Fitting a helical minibinder to a surface of mixed polarity

A protein surface that mixes hydrocarbon with charge poses a double problem. Its nonpolar side chains offer a partner the chance to exclude water, but any polar group buried along with them needs a substitute for the water it loses. The site studied here, on a Helitron helicase-like domain-containing protein from the spider Araneus ventricosus, was of this kind, with leucine, phenylalanine and methionine lying among arginines and acidic residues.

The target sequence was: MPVVSVQDSERFYLRVLLLRKAGVISFNDLKTIDGTLCETFQEASKVLGLLDGDQHWHDTLLEAARMQMPSYLRIFFAIICGFGEVENIPDLWNQHKQSLSEDFVHRYSEETGPFYALAELNELLKS

The starting binder, 63 residues long with two helices joined by a loop, was: MSREEREEERRLRRAYDAAQDAADQLVDYWLENGDGDDEIIFAAVRFLYFLADRIAERLRRRR

This is the structural model for those sequences.
Amino acid sequence: MPVVSVQDSERFYLRVLLLRKAGVISFNDLKTIDGTLCETFQEASKVLGLLDGDQHWHDTLLEAARMQMPSYLRIFFAIICGFGEVENIPDLWNQHKQSLSEDFVHRYSEETGPFYALAELNELLKS
Amino acid sequence: MSREEREEERRLRRAYDAAQDAADQLVDYWLENGDGDDEIIFAAVRFLYFLADRIAERLRRRR
Repeated sequence: MPVVSVQDSERFYLRVLLLRKAGVISFNDLKTIDGTLCETFQEASKVLGLLDGDQHWHDTLLEAARMQMPSYLRIFFAIICGFGEVENIPDLWNQHKQSLSEDFVHRYSEETGPFYALAELNELLKS
Repeated sequence: MSREEREEERRLRRAYDAAQDAADQLVDYWLENGDGDDEIIFAAVRFLYFLADRIAERLRRRR
């Protein structure tokens, strides 16, 4: 698992919420789910995740792939797997592996690129 | 890719990192010091992450 401080954790969940919520105008607005102001961005993200299950994480990764390069997206994916209570991690990987391995596919090949991305992800999950 | 293309890519990557870093710093500032409605700081954070997204899209189009 990556090393995560309280501020690093809250920044991560803030980023998740920014990807998922439209039309918000302030930090407190971002932490408000169904009219309830959550104490932390982690709590707000968890509440959203309980509403949607794994679909929440699929949608989050689709939006993140538009904004982040593959190396950052892999770190993001590893954090999701560590903290996100994902029900079906193989399915989450399979649906997003092209975005997660795009740089390795370009560097090596479509056949082996995802393999290198998985190896990096495995190392990230160990830390 | 050409030498000139690699240098342009490095400039864009630096700009991407700077935008990400600035947004991260403003978020950290708010987490430590913020109280209540900081619409201006929030708008800045959202814009910086959006700018980083636009840079990343340009980098992907270049390969």

All structures and binding outcomes described here were computed, and none was measured. Each trial introduced mutations into the template, meaning the best design up to that point, and was compared with it. Mutations always refer to the binder.

Under p.Leu31Asn + p.Phe42Thr, the first trial, predicted affinity for the target fell sharply. Leu31, in the binder's first helix, had rested against target Glu10 and Phe41. Phe42, in its second helix, had occupied a largely nonpolar patch formed by target Leu18, Val24, Ile25, Ser26, Phe27 and Leu30. With smaller, more polar residues at both positions, the binder could not be placed reliably. Loss of hydrophobic burial was a plausible cause, although this trial could not divide the blame. The starting design remained the template.

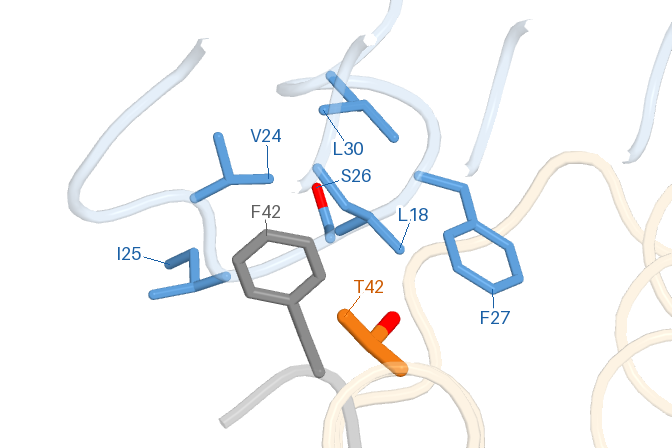
The p.Phe42Thr mutation is shown with the old side chain in gray, the new one in orange, and target Leu18, Val24, Ile25, Ser26, Phe27 and Leu30 in blue. Each close-up shows one of several predicted models, with close polar atoms joined by dashes; some don't hold up in repeat predictions, and the text doesn't count them.

The p.Asp24Trp + p.Val45Leu + p.Ala52Gly variant seemingly had lower affinity than the template, as computed. In the binder's first helix, Trp24 lay against target Arg11 and Arg15 but gave up the salt bridge that aspartate had made with Arg11. In the second, Leu45 reached target Leu18 and Phe27, where valine had only grazed Phe27, and Gly52 brushed target Met67. Contacts elsewhere were both gained and lost. The missing charge pair or glycine's poor helix propensity may have outweighed the added packing, and all three mutations were discarded.

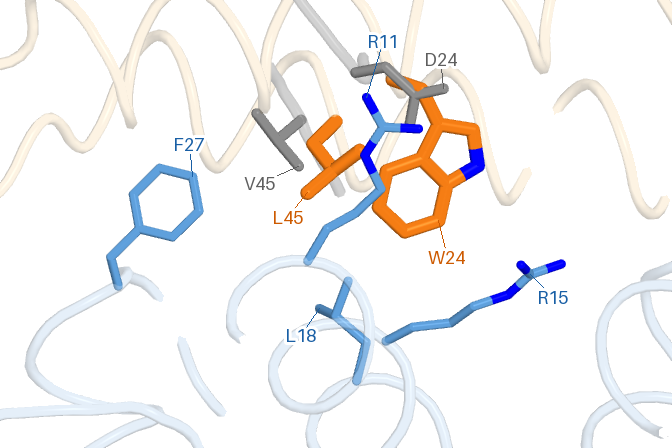
The p.Asp24Trp and p.Val45Leu mutations are shown with target Arg11, Arg15, Leu18 and Phe27.

The p.Asp28Tyr change was predicted to be neutral for binding. Asp28, in the binder's first helix, had also formed a salt bridge with target Arg11. Tyrosine instead packed against target Gln7 and Arg11 and hydrogen-bonded to Asp8 and Arg11, while binder Leu59 gained contact with target Met69. A ring bearing a hydroxyl apparently made a fair exchange for the charge pair, and the template was unchanged.

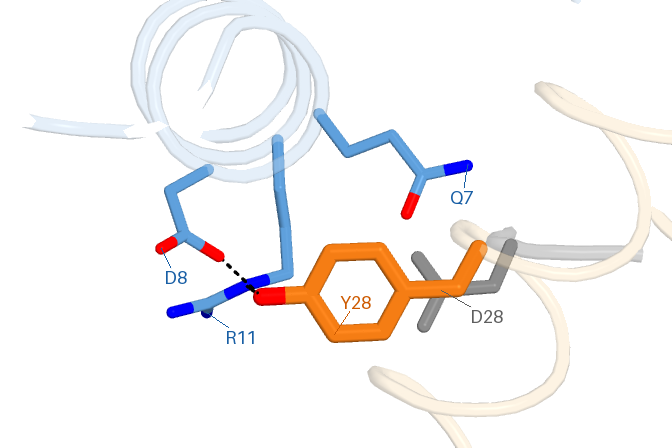
The p.Asp28Tyr mutation is shown with target Gln7, Asp8 and Arg11.

On its own, p.Phe42Thr was likely, by computation, to be highly detrimental to binding. Again no dependable arrangement of the complex emerged, even with binder Leu31 intact, so this mutation was sufficient for a loss like that in the first trial. Threonine was presumably too short and polar to cover the patch between target Leu18 and Phe27 as the phenyl ring had. It was rejected.

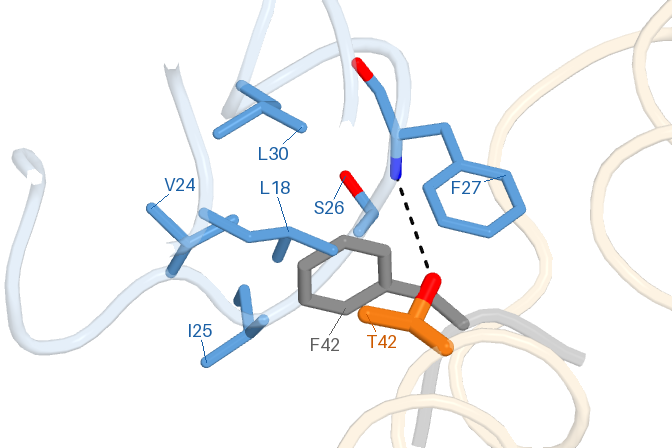
The p.Phe42Thr mutation is shown with target Leu18, Val24, Ile25, Ser26, Phe27 and Leu30.

Binding was next evaluated for p.Trp30Tyr, which helped in the prediction. Trp30, in the binder's first helix, had packed against target Phe27 and Phe41. Tyrosine preserved that aromatic packing and added a hydrogen bond to target Lys31, which suggested that its hydroxyl suited the polar rim of the patch. The contact between binder Leu59 and target Met69 also appeared, though it had accompanied a neutral result before. This variant became the template.

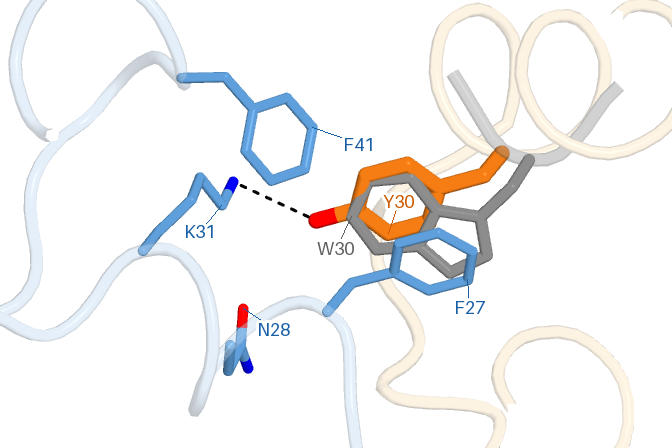
The p.Trp30Tyr mutation is shown with target Phe27, Asn28, Lys31 and Phe41.

Under p.Ala56Gln, modelled affinity held steady. Alanine, in the binder's second helix, had scarcely reached target Met67 and Gln68, whereas the longer glutamine lay against both and against Met69. The extra contact may have been offset by the cost of ordering a flexible side chain. The mutation was not adopted.

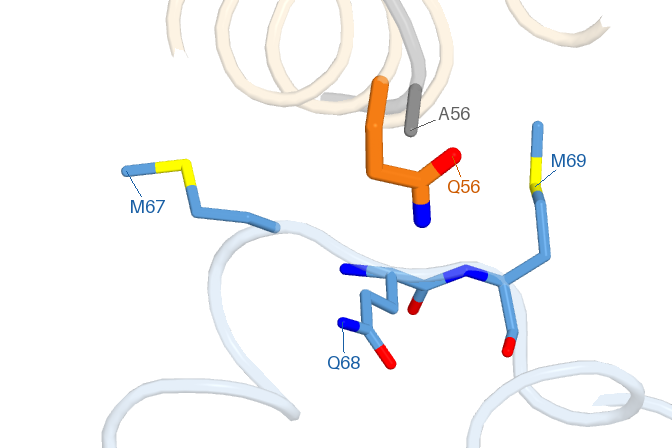
The p.Ala56Gln mutation is shown with target Met67, Gln68 and Met69.

The p.Glu39Trp + p.Phe42Asp variant appeared to have far lower computed affinity than the template. Glu39, early in the binder's second helix, had only skimmed target Ile25 and Ser26, and the variant had no trustworthy binding geometry from which to read new contacts. The tryptophan's role was unresolved, but a carboxylate is costly to bury among leucines, and the result agreed with the earlier removals of binder Phe42. Neither mutation was kept.

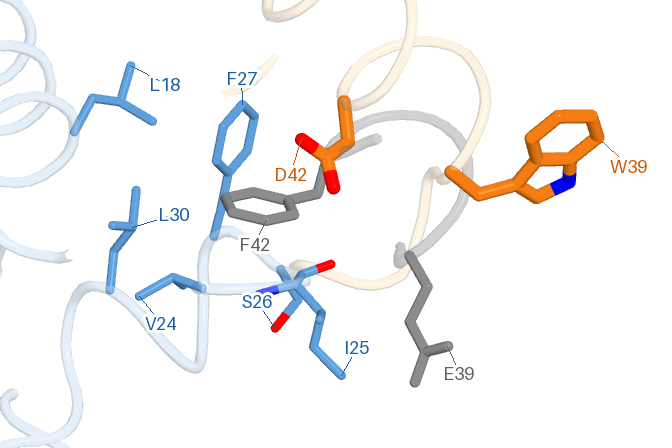
The p.Phe42Asp and p.Glu39Trp mutations are shown with target Leu18, Val24, Ile25, Ser26, Phe27 and Leu30.

The p.Leu48Asn change was neutral for predicted binding. Neither leucine nor asparagine at this position in the binder's second helix made a lasting contact with the target, which probably explained why the switch in polarity mattered so little. The template stood.

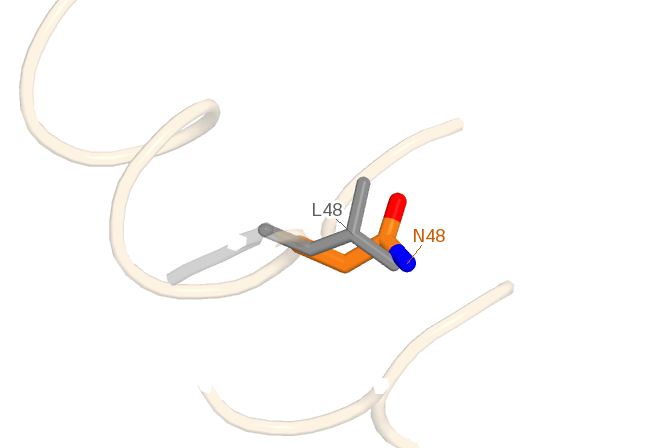
The p.Leu48Asn mutation is shown, with no target residue near enough to draw.

Relative to the template, p.Phe50Ala was likewise expected to be neutral for binding. Neither residue engaged the target consistently from this second-helix position, although neighboring binder Tyr49 lost its packing against target Leu18. The contrast with binder Phe42 suggested that a ring's value depended on what it faced. The alanine was not retained.

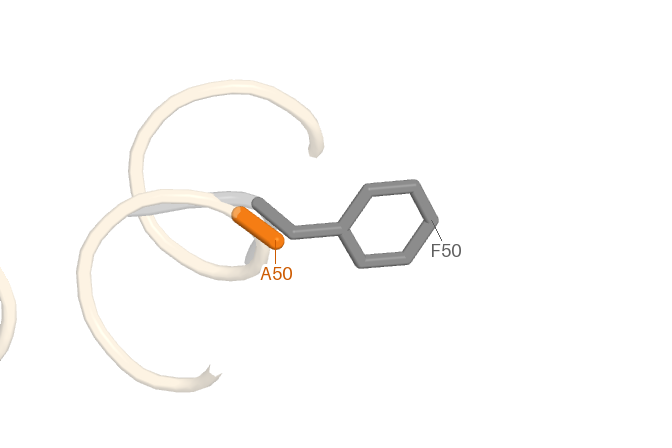
The p.Phe50Ala mutation is shown, with no target residue within drawing range.

Binding was evaluated for p.Tyr16Arg, which neither helped nor hurt in the model. In this template Tyr16, on the binder's first helix, only grazed target Gln68, and arginine found no regular partner. Binder Tyr30 gained a hydrogen bond to target Asn28, while binder Gln20 lost one to target Arg15 and binder Leu59 left target Met69. These shifts apparently amounted to little, and tyrosine stayed.

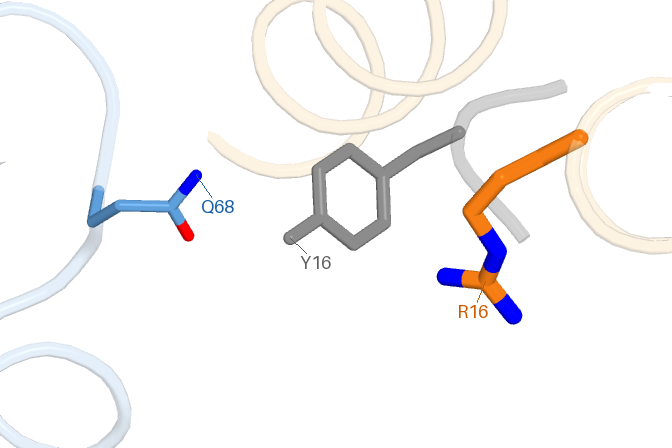
The p.Tyr16Arg mutation is shown with target Gln68.

Under p.Leu31Met + p.Phe42Pro + p.Arg60Ala, predicted affinity dropped steeply. Binder Met31 kept leucine's contacts with target Gln7, Glu10 and Phe41, but Pro42 retained only Ser26 and Phe27 of the patch that phenylalanine had covered. Late in the second helix, Ala60 lost arginine's hydrogen bonds to the target backbone at Arg66 and Gln68 and its packing against Arg66 and Met67. Proline, which also tends to disrupt helices, was the leading suspect given the other results at position 42, though the arginine's loss may have contributed. The set was rejected.

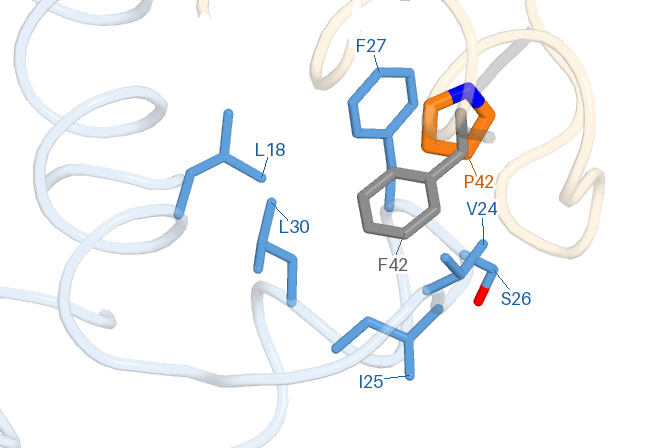
The p.Phe42Pro mutation is shown with target Leu18, Val24, Ile25, Ser26, Phe27 and Leu30.

The p.Leu59Tyr variant seemingly had about the same modelled affinity as the template. Both side chains packed against target Met69 from the binder's second helix, so the larger ring found no new partner. Binder Gln20 lost its hydrogen bond to target Arg15, and binder Asp24 its salt bridge to target Arg11, without evident cost. That cautioned against blaming the same bridge alone for the second trial. Leucine was retained.

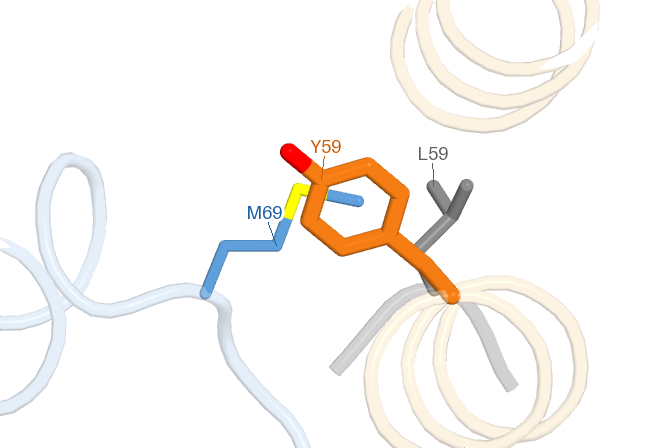
The p.Leu59Tyr mutation is shown with target Met69.

The p.Asp28Tyr + p.Asp53Ala + p.Ala56Gln change was predicted to help binding. Binder Tyr28 again engaged target Gln7, Asp8 and Arg11, and binder Gln56 lay along target Met67, Gln68 and Met69. In the second helix, Ala53 gave up aspartate's salt bridge to target Arg15 but still touched Met67. Binder Tyr16 gained packing against target Gln68 and a hydrogen bond to the Met69 backbone, and binder Gln20 reached target Tyr72. Removing a charge beside methionine may have let the surfaces settle together. However, p.Asp53Ala was never tested alone, and the two previously neutral mutations might have mattered in combination. All three entered the template.

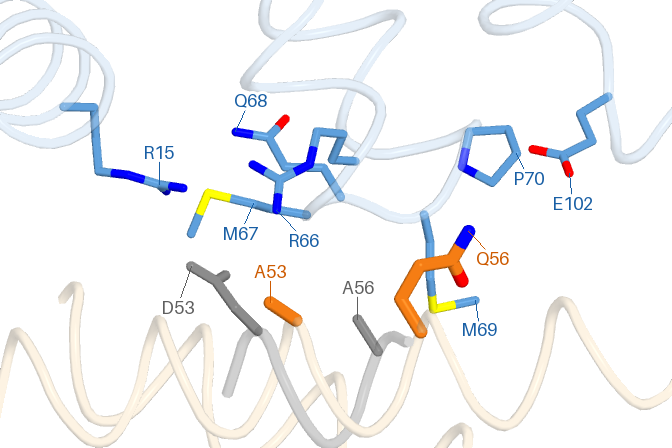
The p.Ala56Gln and p.Asp53Ala mutations are shown with target Arg15, Arg66, Met67, Gln68, Met69, Pro70 and Glu102.

Against this template, p.Gln20Met + p.Tyr29Glu + p.Glu32Asp was computed to be detrimental to binding. All three lay in the binder's first helix. Met20 kept glutamine's packing against target Tyr72 but lost its hydrogen bond to target Arg15. Asp32 hydrogen-bonded to target Gln7, which glutamate had hardly reached, and position 29 had no persistent target contact in either form. These small differences did not single out a cause, and the variant was set aside.

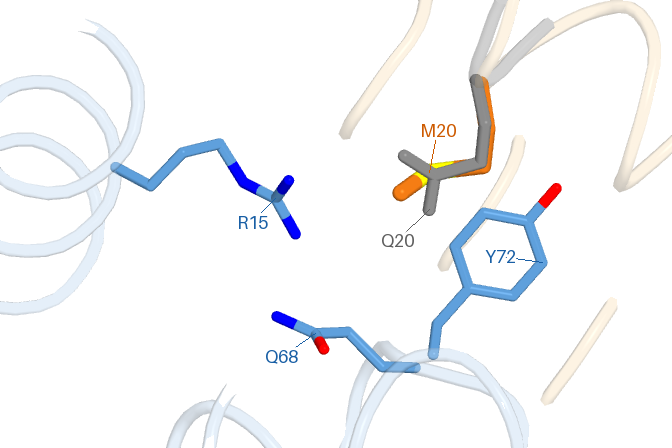
The p.Gln20Met mutation is shown with target Arg15, Gln68 and Tyr72.

Binding was then evaluated for p.Tyr29Glu alone, which hurt in the prediction and so could have accounted for the preceding loss. The contacts offered no explanation, since neither residue steadily touched the target. An effect on the binder's own packing or charge was conceivable. Tyr29 stayed in the template.

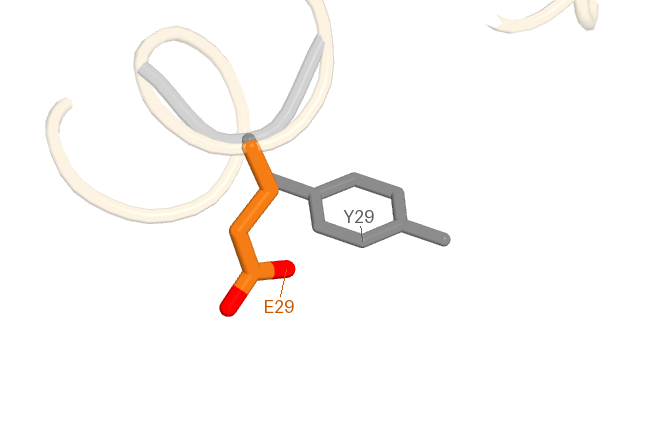
The p.Tyr29Glu mutation is shown, with no target residue close enough to appear.

Under p.Gln20Met + p.Ile41Leu, predicted affinity rose. Binder Met20 again lay against target Tyr72 without the hydrogen bond to Arg15, and Leu41, in the binder's second helix, packed against target Phe27 as isoleucine had. Methionine is well suited to aromatic neighbors, and leucine favors helices more than isoleucine does, but no new partner explained the gain and neither mutation was tested singly. Both were kept.

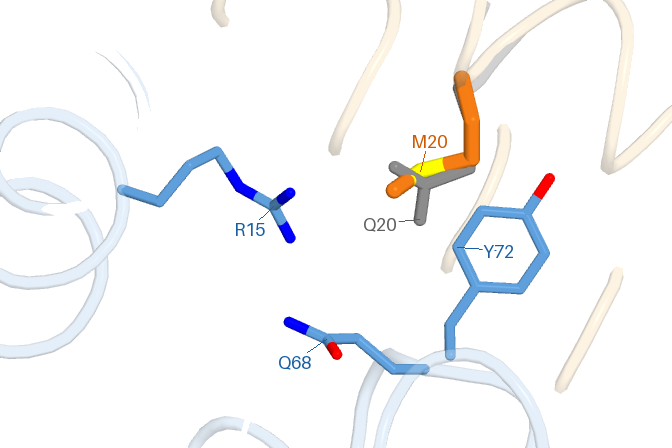
The p.Gln20Met mutation is shown beside target Arg15, Gln68 and Tyr72.

That variant was the best overall, with a confidently modelled interface and predicted binding far better than at the start. It carried p.Gln20Met + p.Asp28Tyr + p.Trp30Tyr + p.Ile41Leu + p.Asp53Ala + p.Ala56Gln.

Its sequence was: MSREEREEERRLRRAYDAAMDAADQLVYYYLENGDGDDEILFAAVRFLYFLAARIQERLRRRR

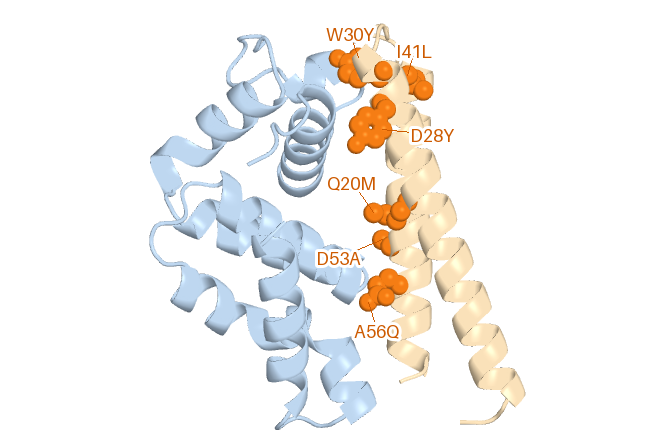
The whole final complex is shown with the target in pale blue, the binder in pale orange, and side chains that differ from the start as orange spheres.

Above all, the predictions favored phenylalanine at binder position 42, covering the target patch around Leu18, Phe27 and Leu30. Every variant with threonine, aspartate or proline there fared much worse. Nearby, they preferred tyrosine to tryptophan at binder position 30, against target Phe27 and Phe41, although its hydrogen bond to target Lys31 did not persist in the final model. Binder leucines 31 and 41 supplied further nonpolar packing on those same rings.

Farther out, the predictions favored uncharged side chains in combination: binder Tyr28 against target Arg11, with binder Ala53 and Gln56 along the target's Met67 to Met69 stretch, and then binder Met20 on target Tyr72 together with binder Leu41. The best design also kept its Asp24 paired with target Arg11, and its Arg60 and Arg63 paired with target Glu102, though none was tested alone. Single mutations at binder positions 16, 48, 50 and 59 made little computed difference. What the predictions warned against was giving up the ring at binder position 42 or placing glutamate at binder position 29, even though the latter made no steady contact with the target.